Editing a minibinder against a Bacteroidota thioesterase

The target, a thioesterase from Bacteroidota: MTPEEIVEKMISKDSFSKWLNLDIISIKKGSCSLKTTITKEMSNGFNLSHGGICFSIADSCLAFAANSYGKISLTKSAEIKFIKMVNINDTITAKCHHSEIDKNNFNIDLINQNHEKIANFIGTVHFTNKVWS

The starting binder, 63 residues long: SEDERQLKLLRRTFRRKAERGEGAPYQFEEGILSLKDNRFYFTSDKTKKTRRVTDAEVLRIVE

In silico complex, binder last:
């Protein structure tokens, strides 16, 4: 299956990523770019984006990038650093790149509509022996 | 080709966004990319001028 076919299949069964309204801009083996707009339903009690929203955006971006190699891949661990507050109606872009140094590591940068980095996410995946079909 | 698949995916993404009524264009580093009548257009943030862009230009913009 191609990267595009894999991601379409993943999204078709992923009600949570659909709820996030993720718009896929680019998908290649080991990389993914996607965008979404923060809604009021995603807010915390301070009228800011819930911290879990950016974590979830980045985790989906990681999953799409890693699974695009063709093997079923699962997130093993993840770390997020929050850099800037995220407001309702902000447009967030997540960009995932595979580490050239560590084959199981992926870096995801999250940026807002003003091109400011709002978070950095580092994830480690487990590549299974199961192939997408 | 990979480029043809990427463009097909991107056109589908833009069409879905338009069908949801969430606004049409996406902001990128130097301007806004939009799709109208199956053709891509780029509006420069600096000049505010809109021009039609080639498939190759689209792929560079979204990279």

The site centered on a target strand carrying Asp23, Ile24, Ile25 and Ile27, flanked by a helix bearing Glu4 and Glu8 and by another strand bearing Lys35. Nothing here was measured; all structures and binding effects are computational predictions.

From the binder's first helix, Leu9 rested against target Glu4 and Ile24, Leu10 met Ile25, and Thr13 hydrogen bonded to the Ile24 backbone. Binder Arg5, Arg12 and Arg20 formed salt bridges with target Glu4, Glu8 and Asp23, respectively. On the binder's first strand, Tyr26 and Phe28 lay over target Ile25 and Lys35. Each step below edited the binder, starting from the best design so far.

Step 1 made Arg12Leu, Glu22Lys and Glu63Arg. The predicted verdict was a severely impaired binder. Leucine could not replace the salt bridge from Arg12 to target Glu8, while the two loop glutamates had only grazed the target. The lost charge pair is a plausible cause, but the variant had no reliable pose to check this against.

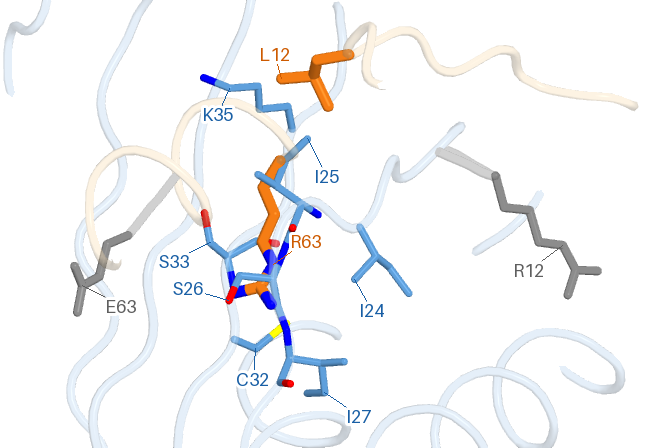
Glu63Arg and Arg12Leu overlaid on the earlier pose, with old side chains gray, new ones orange, and target residues including Ile25, Ile27 and Lys35 blue. These views use one predicted model apiece and draw its polar contacts as dashes; only those that persist from model to model count as bonds in the text.

In step 2, the binder with Arg20Ser, Phe28Trp and Val62Met was a weaker predicted hit than the starting design. Serine gave up the charge that paired with target Asp23, and both other edits enlarged side chains that sat against target Ile25. Either effect could have hurt, and the new binding geometry was uncertain.

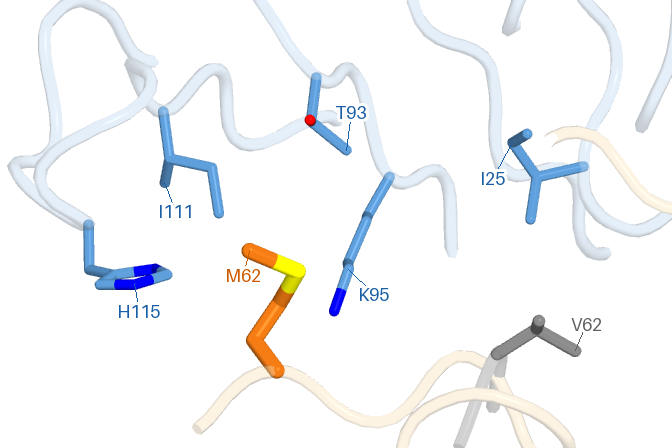
Val62Met overlaid on the earlier pose, near target Ile25, Lys95 and His115.

In step 3, the binder bearing Tyr26Phe and Glu29Lys was predicted to outperform the starting design. Phe26 lost the tyrosine's hydrogen bond to target Asp23 but kept the ring against Asp23, Ile25 and Lys35, so the hydroxyl appeared dispensable. In the following loop, Lys29 retained a backbone hydrogen bond to target His115 and added packing against it. Binder Leu9 also reached target Ile27. Neither edit could be credited alone, and both were carried forward.

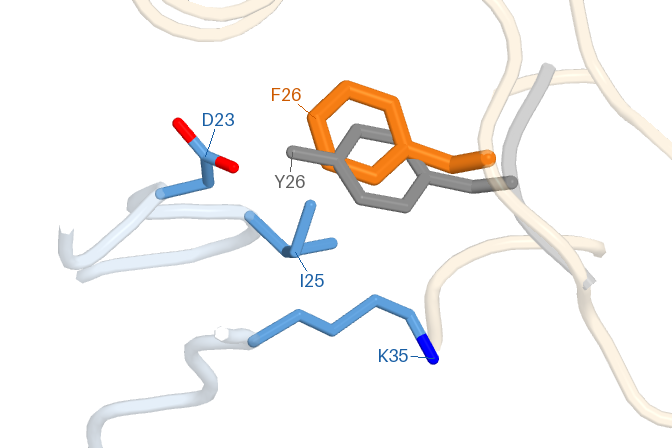
Tyr26Phe beside target Asp23, Ile25 and Lys35.

Step 4 tried Gln6Ile and Glu63Ser. The computed verdict was a much poorer binder, with no dependable pose. Gln6, on the first helix, had hydrogen bonded to target Glu4, Ser26 and the backbone of Ile27. An isoleucine side chain can make none of those bonds, so it is a likelier culprit than the edit at the binder's tail.

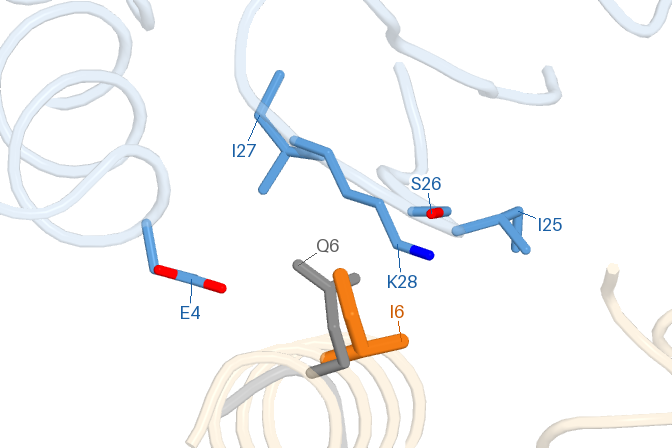
Gln6Ile overlaid on the earlier pose, with target Glu4, Ser26 and Ile27.

With Glu2His and Glu63Tyr, step 5 gave a far weaker predicted hit than the best design so far. Binder Glu2 had leaned on target Lys28, and Glu63 had brushed target Lys95. Removing acids near lysines may have cost some attraction, but such light contacts hardly explain so large a drop, and the variant could not be placed reliably.

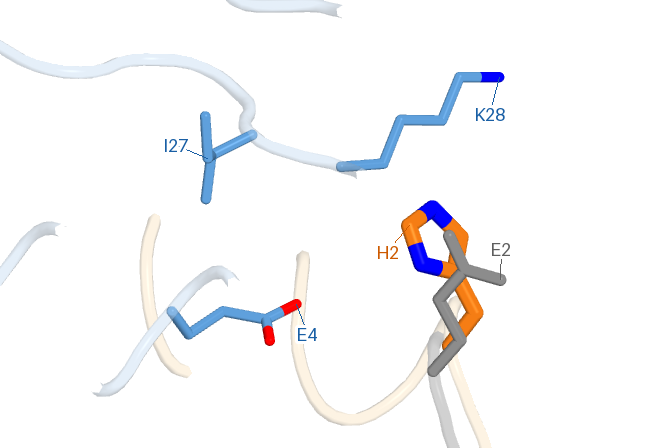
Glu2His with target Glu4, Ile27 and Lys28.

The step 6 binder, bearing Phe28Asp and Lys29Pro, was predicted to fall far short of the best design so far. Aspartate put a charge where a ring had covered hydrophobic target Ile25, and proline constrained the loop whose backbone bonded to target His115. Both are reasonable suspects, though no trustworthy pose emerged.

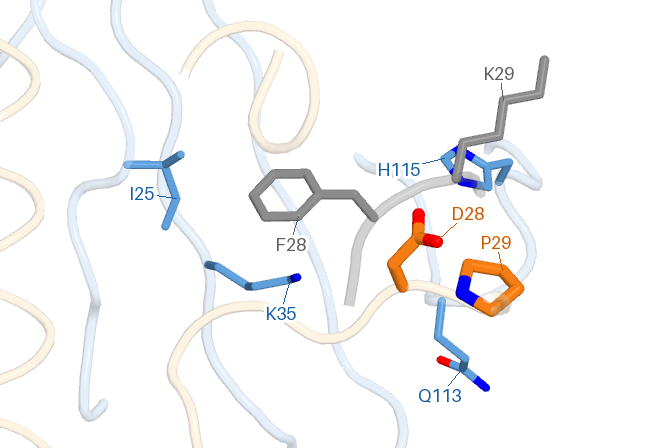
Phe28Asp and Lys29Pro with target Ile25, Lys35, Gln113 and His115.

Step 7 introduced Leu9Phe, Ala24Gly and Ser34Ala. The predicted verdict was an improved binder. Phe9 kept the leucine's contacts with target Glu4, Ile24 and Ile27 and extended to Val7 and Glu8, suggesting that the ring better filled the space between the target's helix and strand. Binder positions 24 and 34 made no lasting target contact, although they could have acted through the fold. Binder Glu2 lost its packing against target Lys28, and binder Lys17 lost a salt bridge to target Asp23. All three edits were kept.

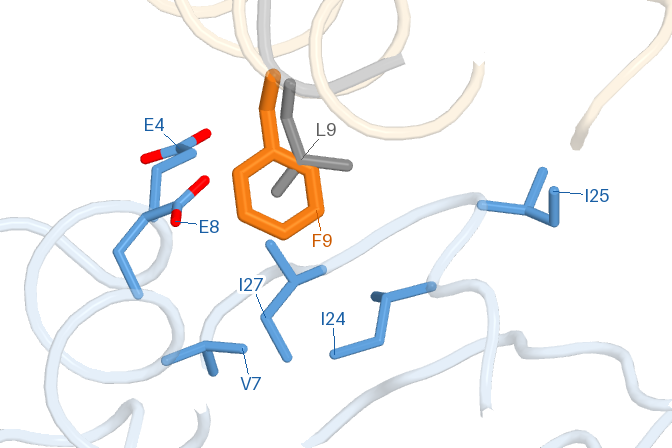
Leu9Phe among target Glu4, Val7, Glu8, Ile24 and Ile27.

In step 8, the binder with Glu22Lys and Phe26Trp was a weaker computed hit than the best design so far. Lys22 removed a negative charge near target Asp23 but found no steady partner. Trp26 hydrogen bonded to Asp23 and reached target Thr36 and Thr91, while leaving Ile25. The new contacts may have been a poor trade for that hydrophobic one.

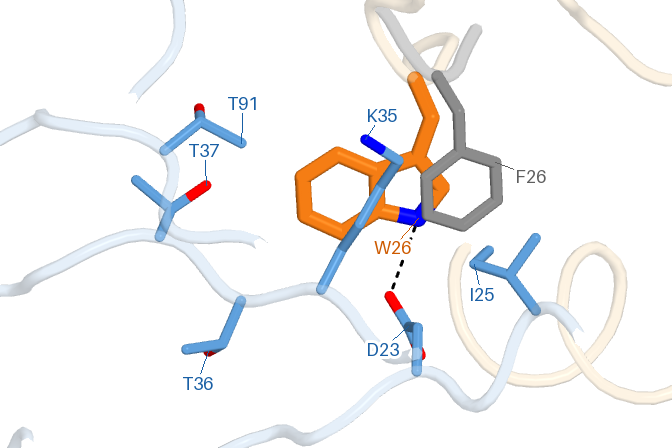
Phe26Trp with target Asp23, Ile25, Lys35, Thr36 and Thr91.

Bearing Gln6Asp, Gln27Trp and Phe28Met, the step 9 binder badly underperformed the best design so far in the prediction. Gln6 had by then been resting against target Lys28, the Gln27 backbone had bonded to target Lys35, and Phe28 had covered target Ile25 and Lys35. An acid near target Glu4 or the loss of the flat ring might have been responsible, but the pose was too uncertain to tell.

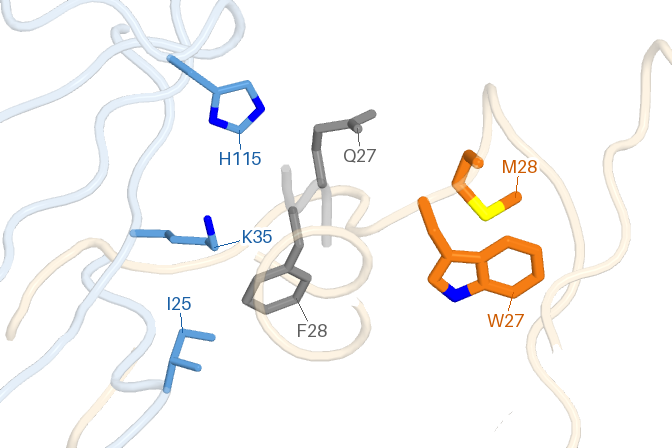
Phe28Met and Gln27Trp overlaid on the earlier pose, with target Ile25, Lys35 and His115.

Step 10 paired Phe26Trp with Phe28Trp. The modelled verdict was a heavily impaired binder that lacked a clear pose. The two phenylalanines had sat side by side on one face of the binder's strand, sharing target Ile25 and Lys35. Two larger indole rings probably crowded that space.

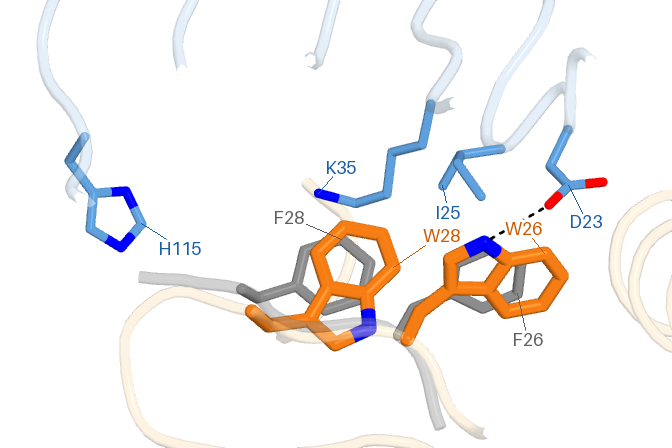
Phe26Trp and Phe28Trp with target Asp23, Ile25, Lys35 and His115.

In step 11, the binder with Glu2Trp and Phe9Asn was a much weaker predicted hit than the best design so far. Glu2 had only skimmed the target, whereas Phe9 had nestled among target Val7, Ile24 and Ile27. Small, polar asparagine is poorly suited to such surroundings, which may be why no convincing pose was found.

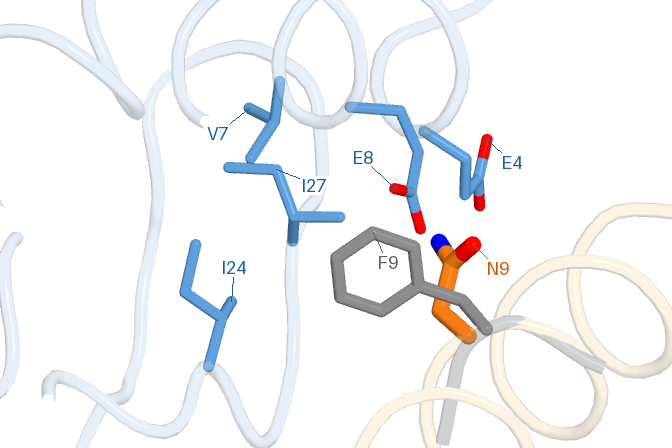
Phe9Asn overlaid on the earlier pose, with target Val7, Ile24 and Ile27.

The step 12 binder, bearing Phe9Leu, Lys29Glu and Ala34Ser, was computed to perform far below the best design so far. These reversions removed the ring that reached target Val7 and Glu8 and the lysine that lay against target His115. The result supported the earlier edits as a group. Contacts alone do not explain why the pose became unreliable, since the starting design had these same three residues.

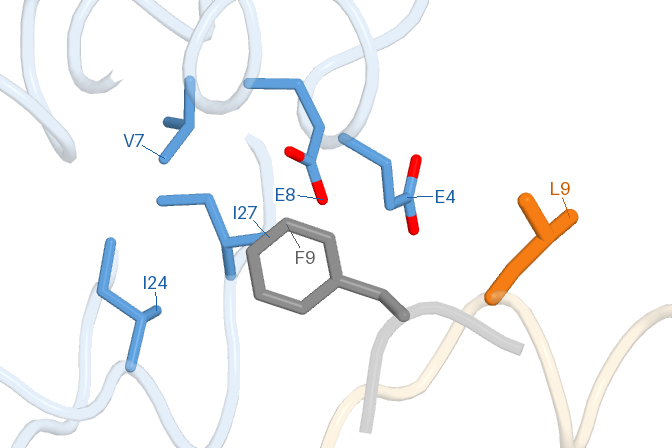
Phe9Leu overlaid on the earlier pose, with target Glu4, Val7, Glu8, Ile24 and Ile27.

Step 13 made Leu10Val and Arg20Pro, both on the first helix. The predicted verdict was an impaired binder. The shorter Val10 scarcely reached target Ile25, and Pro20 lost the salt bridge to target Asp23. Binder Lys17 picked up a bridge to Asp23 and binder Glu22 no longer sat close to that acid, but these shifts apparently did not make up the difference.

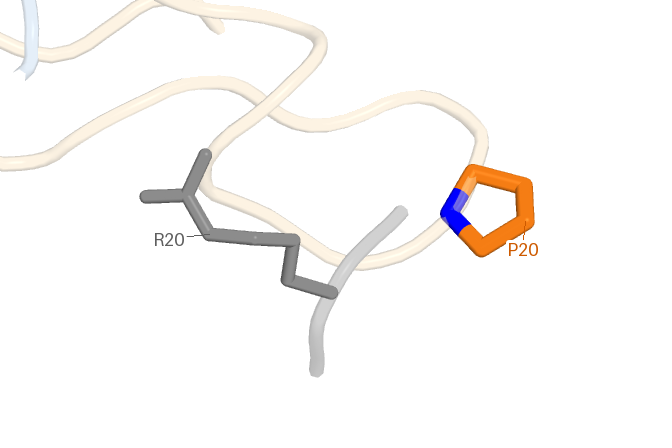
Arg20Pro with the old binder overlaid on the new pose and no target residue near enough to draw.

With Arg12Pro and Lys29Met, step 14 produced a far weaker modelled hit than the best design so far. Proline removed the salt bridge to target Glu8 and, lacking a backbone amide hydrogen, probably disturbed the middle of the binder's first helix. Without a credible pose, it was unclear whether Met29 could replace the lysine against target His115.

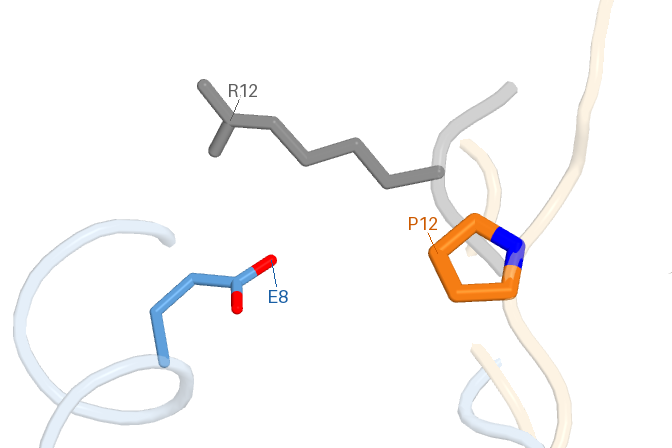
Arg12Pro overlaid on the earlier pose, beside target Glu8.

In step 15, the binder bearing Lys8Ala and Pro25Tyr was predicted to outperform the best design so far. Neither position touched the target consistently before or after, and the only new contact was a hydrogen bond from binder Arg20 to target Asn21. Alanine favors helices, and tyrosine suits a strand better than proline does, so the edits may have steadied the fold. The contacts do not establish that. Both edits were carried forward.

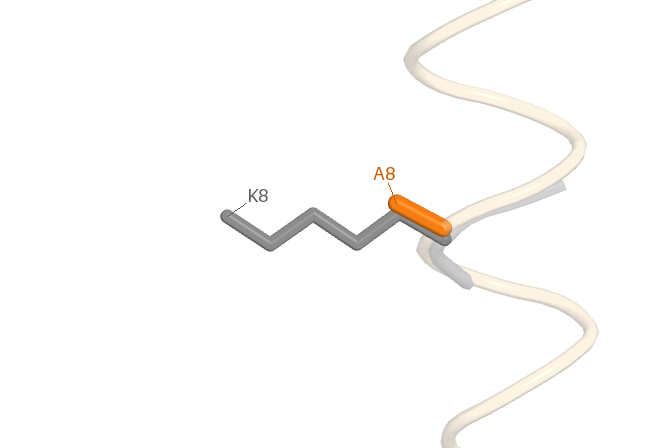
Lys8Ala, with no target residue near enough to draw.

Step 16 tried Glu2Tyr and Phe26Gln. The computed verdict was a greatly impaired binder. Tyr2 settled against target Lys28, but Gln26 held only target Lys35, giving up Asp23 and Ile25. The hydrogen bonds from binder Gln27 to target Lys35 and from binder Arg20 to target Asn21 also disappeared, although binder Lys17 engaged Asp23. The ring may therefore have helped seat the whole strand.

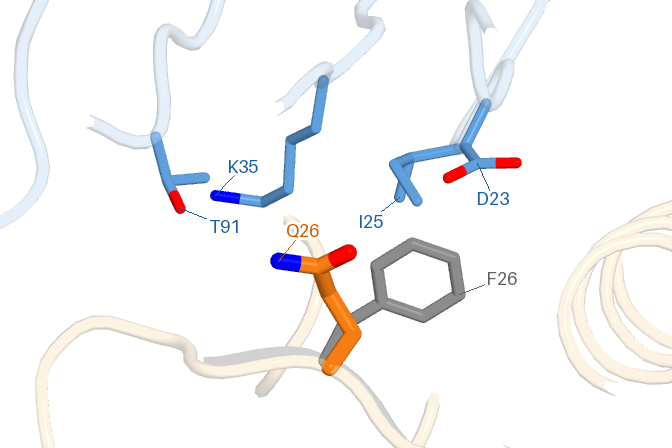
Phe26Gln with target Asp23, Ile25, Lys35 and Thr91.

In step 17, the binder with Phe26Leu, Phe28Asn and Lys29Pro was a far weaker predicted hit than the best design so far. Leu26 and Pro29 kept their predecessors' partners, but Asn28 lost target Ile25 and only grazed Lys35, making it the leading suspect. Elsewhere, binder Phe9 and Lys17 gained contacts, while binder Arg5 left target Thr2 and the hydrogen bonds to target Asn21 were lost.

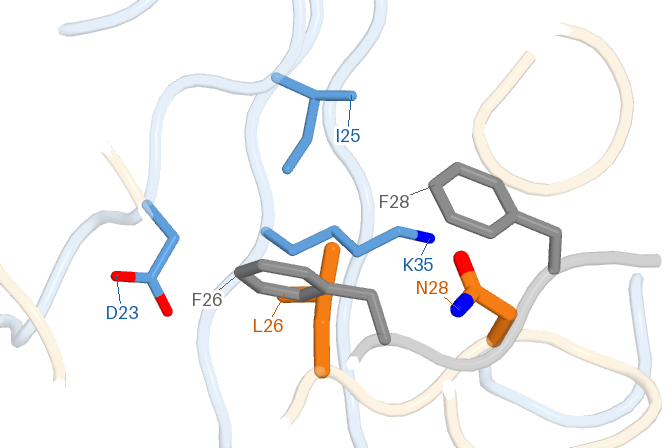
Phe26Leu and Phe28Asn with target Asp23, Ile25 and Lys35.

Bearing Arg5Asn, Arg16His and Val62Trp, the step 18 binder was predicted to trail the best design so far by a wide margin. The arginines had formed salt bridges with target Glu4 and Glu8, which shorter, largely neutral side chains would struggle to replace. On the second helix, tryptophan may also have been too bulky where Val62 met target Ile25. The pose was left unresolved.

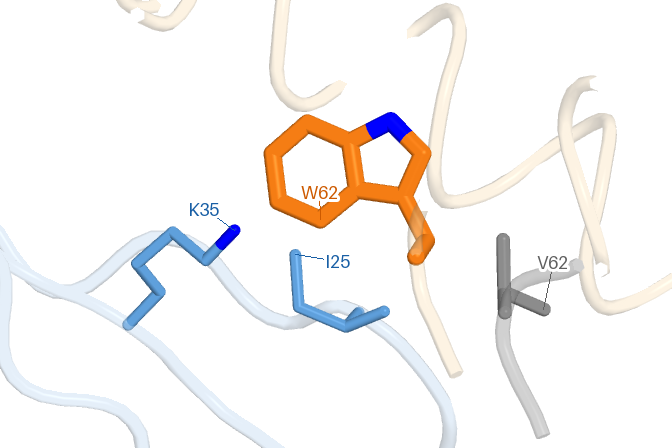
Val62Trp beside target Ile25 and Lys35.

Step 19 made Thr13Ile and Glu22Gln. The predicted verdict was a sharply impaired binder. Ile13 still touched target Asp23 but had no hydroxyl to bond with the backbone of target Ile24. Gln22 kept the hydrogen bond to target Asn21 and removed a like charge near Asp23, which looked harmless. That points to the lost threonine bond, although the edits were not tested separately.

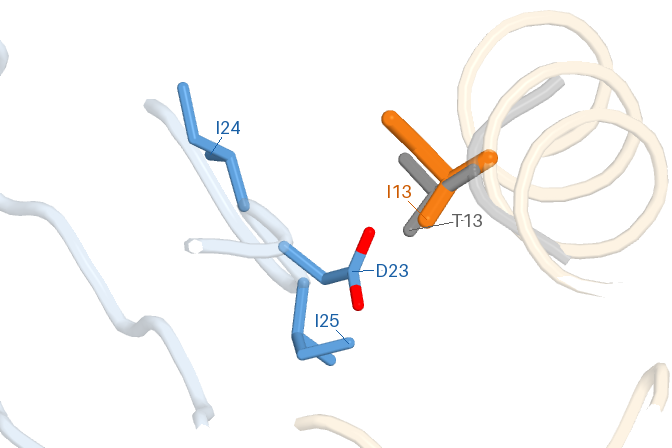
Thr13Ile with target Asp23, Ile24 and Ile25.

The best design overall came from step 15 and was predicted to be far better than the start. It carried Lys8Ala, Leu9Phe, Ala24Gly, Pro25Tyr, Tyr26Phe, Glu29Lys and Ser34Ala.

Its sequence: SEDERQLAFLRRTFRRKAERGEGGYFQFKEGILALKDNRFYFTSDKTKKTRRVTDAEVLRIVE

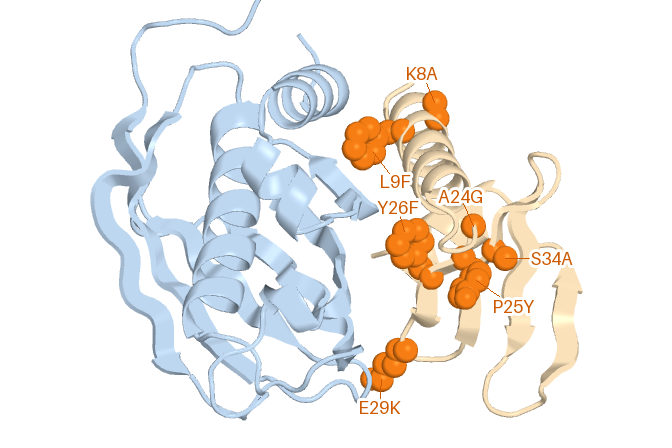
The final complex, with the target pale blue, the binder pale orange, and side chains that differ from the start shown as orange spheres.

Because every step combined edits, the preferences of single positions remain inferences. The predictions favored well-fitted hydrophobic cover of the target's isoleucines: binder Phe9 against Val7, Ile24 and Ile27, and binder Leu10, Phe26, Phe28 and Val62 around Ile25. Phenylalanine was the favored ring at binder positions 26 and 28, where variants carrying tryptophan or a nonaromatic residue all fared worse.

Around that core, the predictions favored binder arginines at 5, 12, 16 and 20 facing target Glu4, Glu8 and Asp23, and binder Lys29 against target His115. They also favored keeping the hydrogen bonds from binder Thr13 to the target's Ile24 backbone and from the binder's Gln27 backbone to target Lys35. On this evidence, the things to avoid in the binder are small polar residues at 9, 26 or 28, extra bulk facing target Ile25, loss of the arginines or the Thr13 hydroxyl, and proline in the first helix.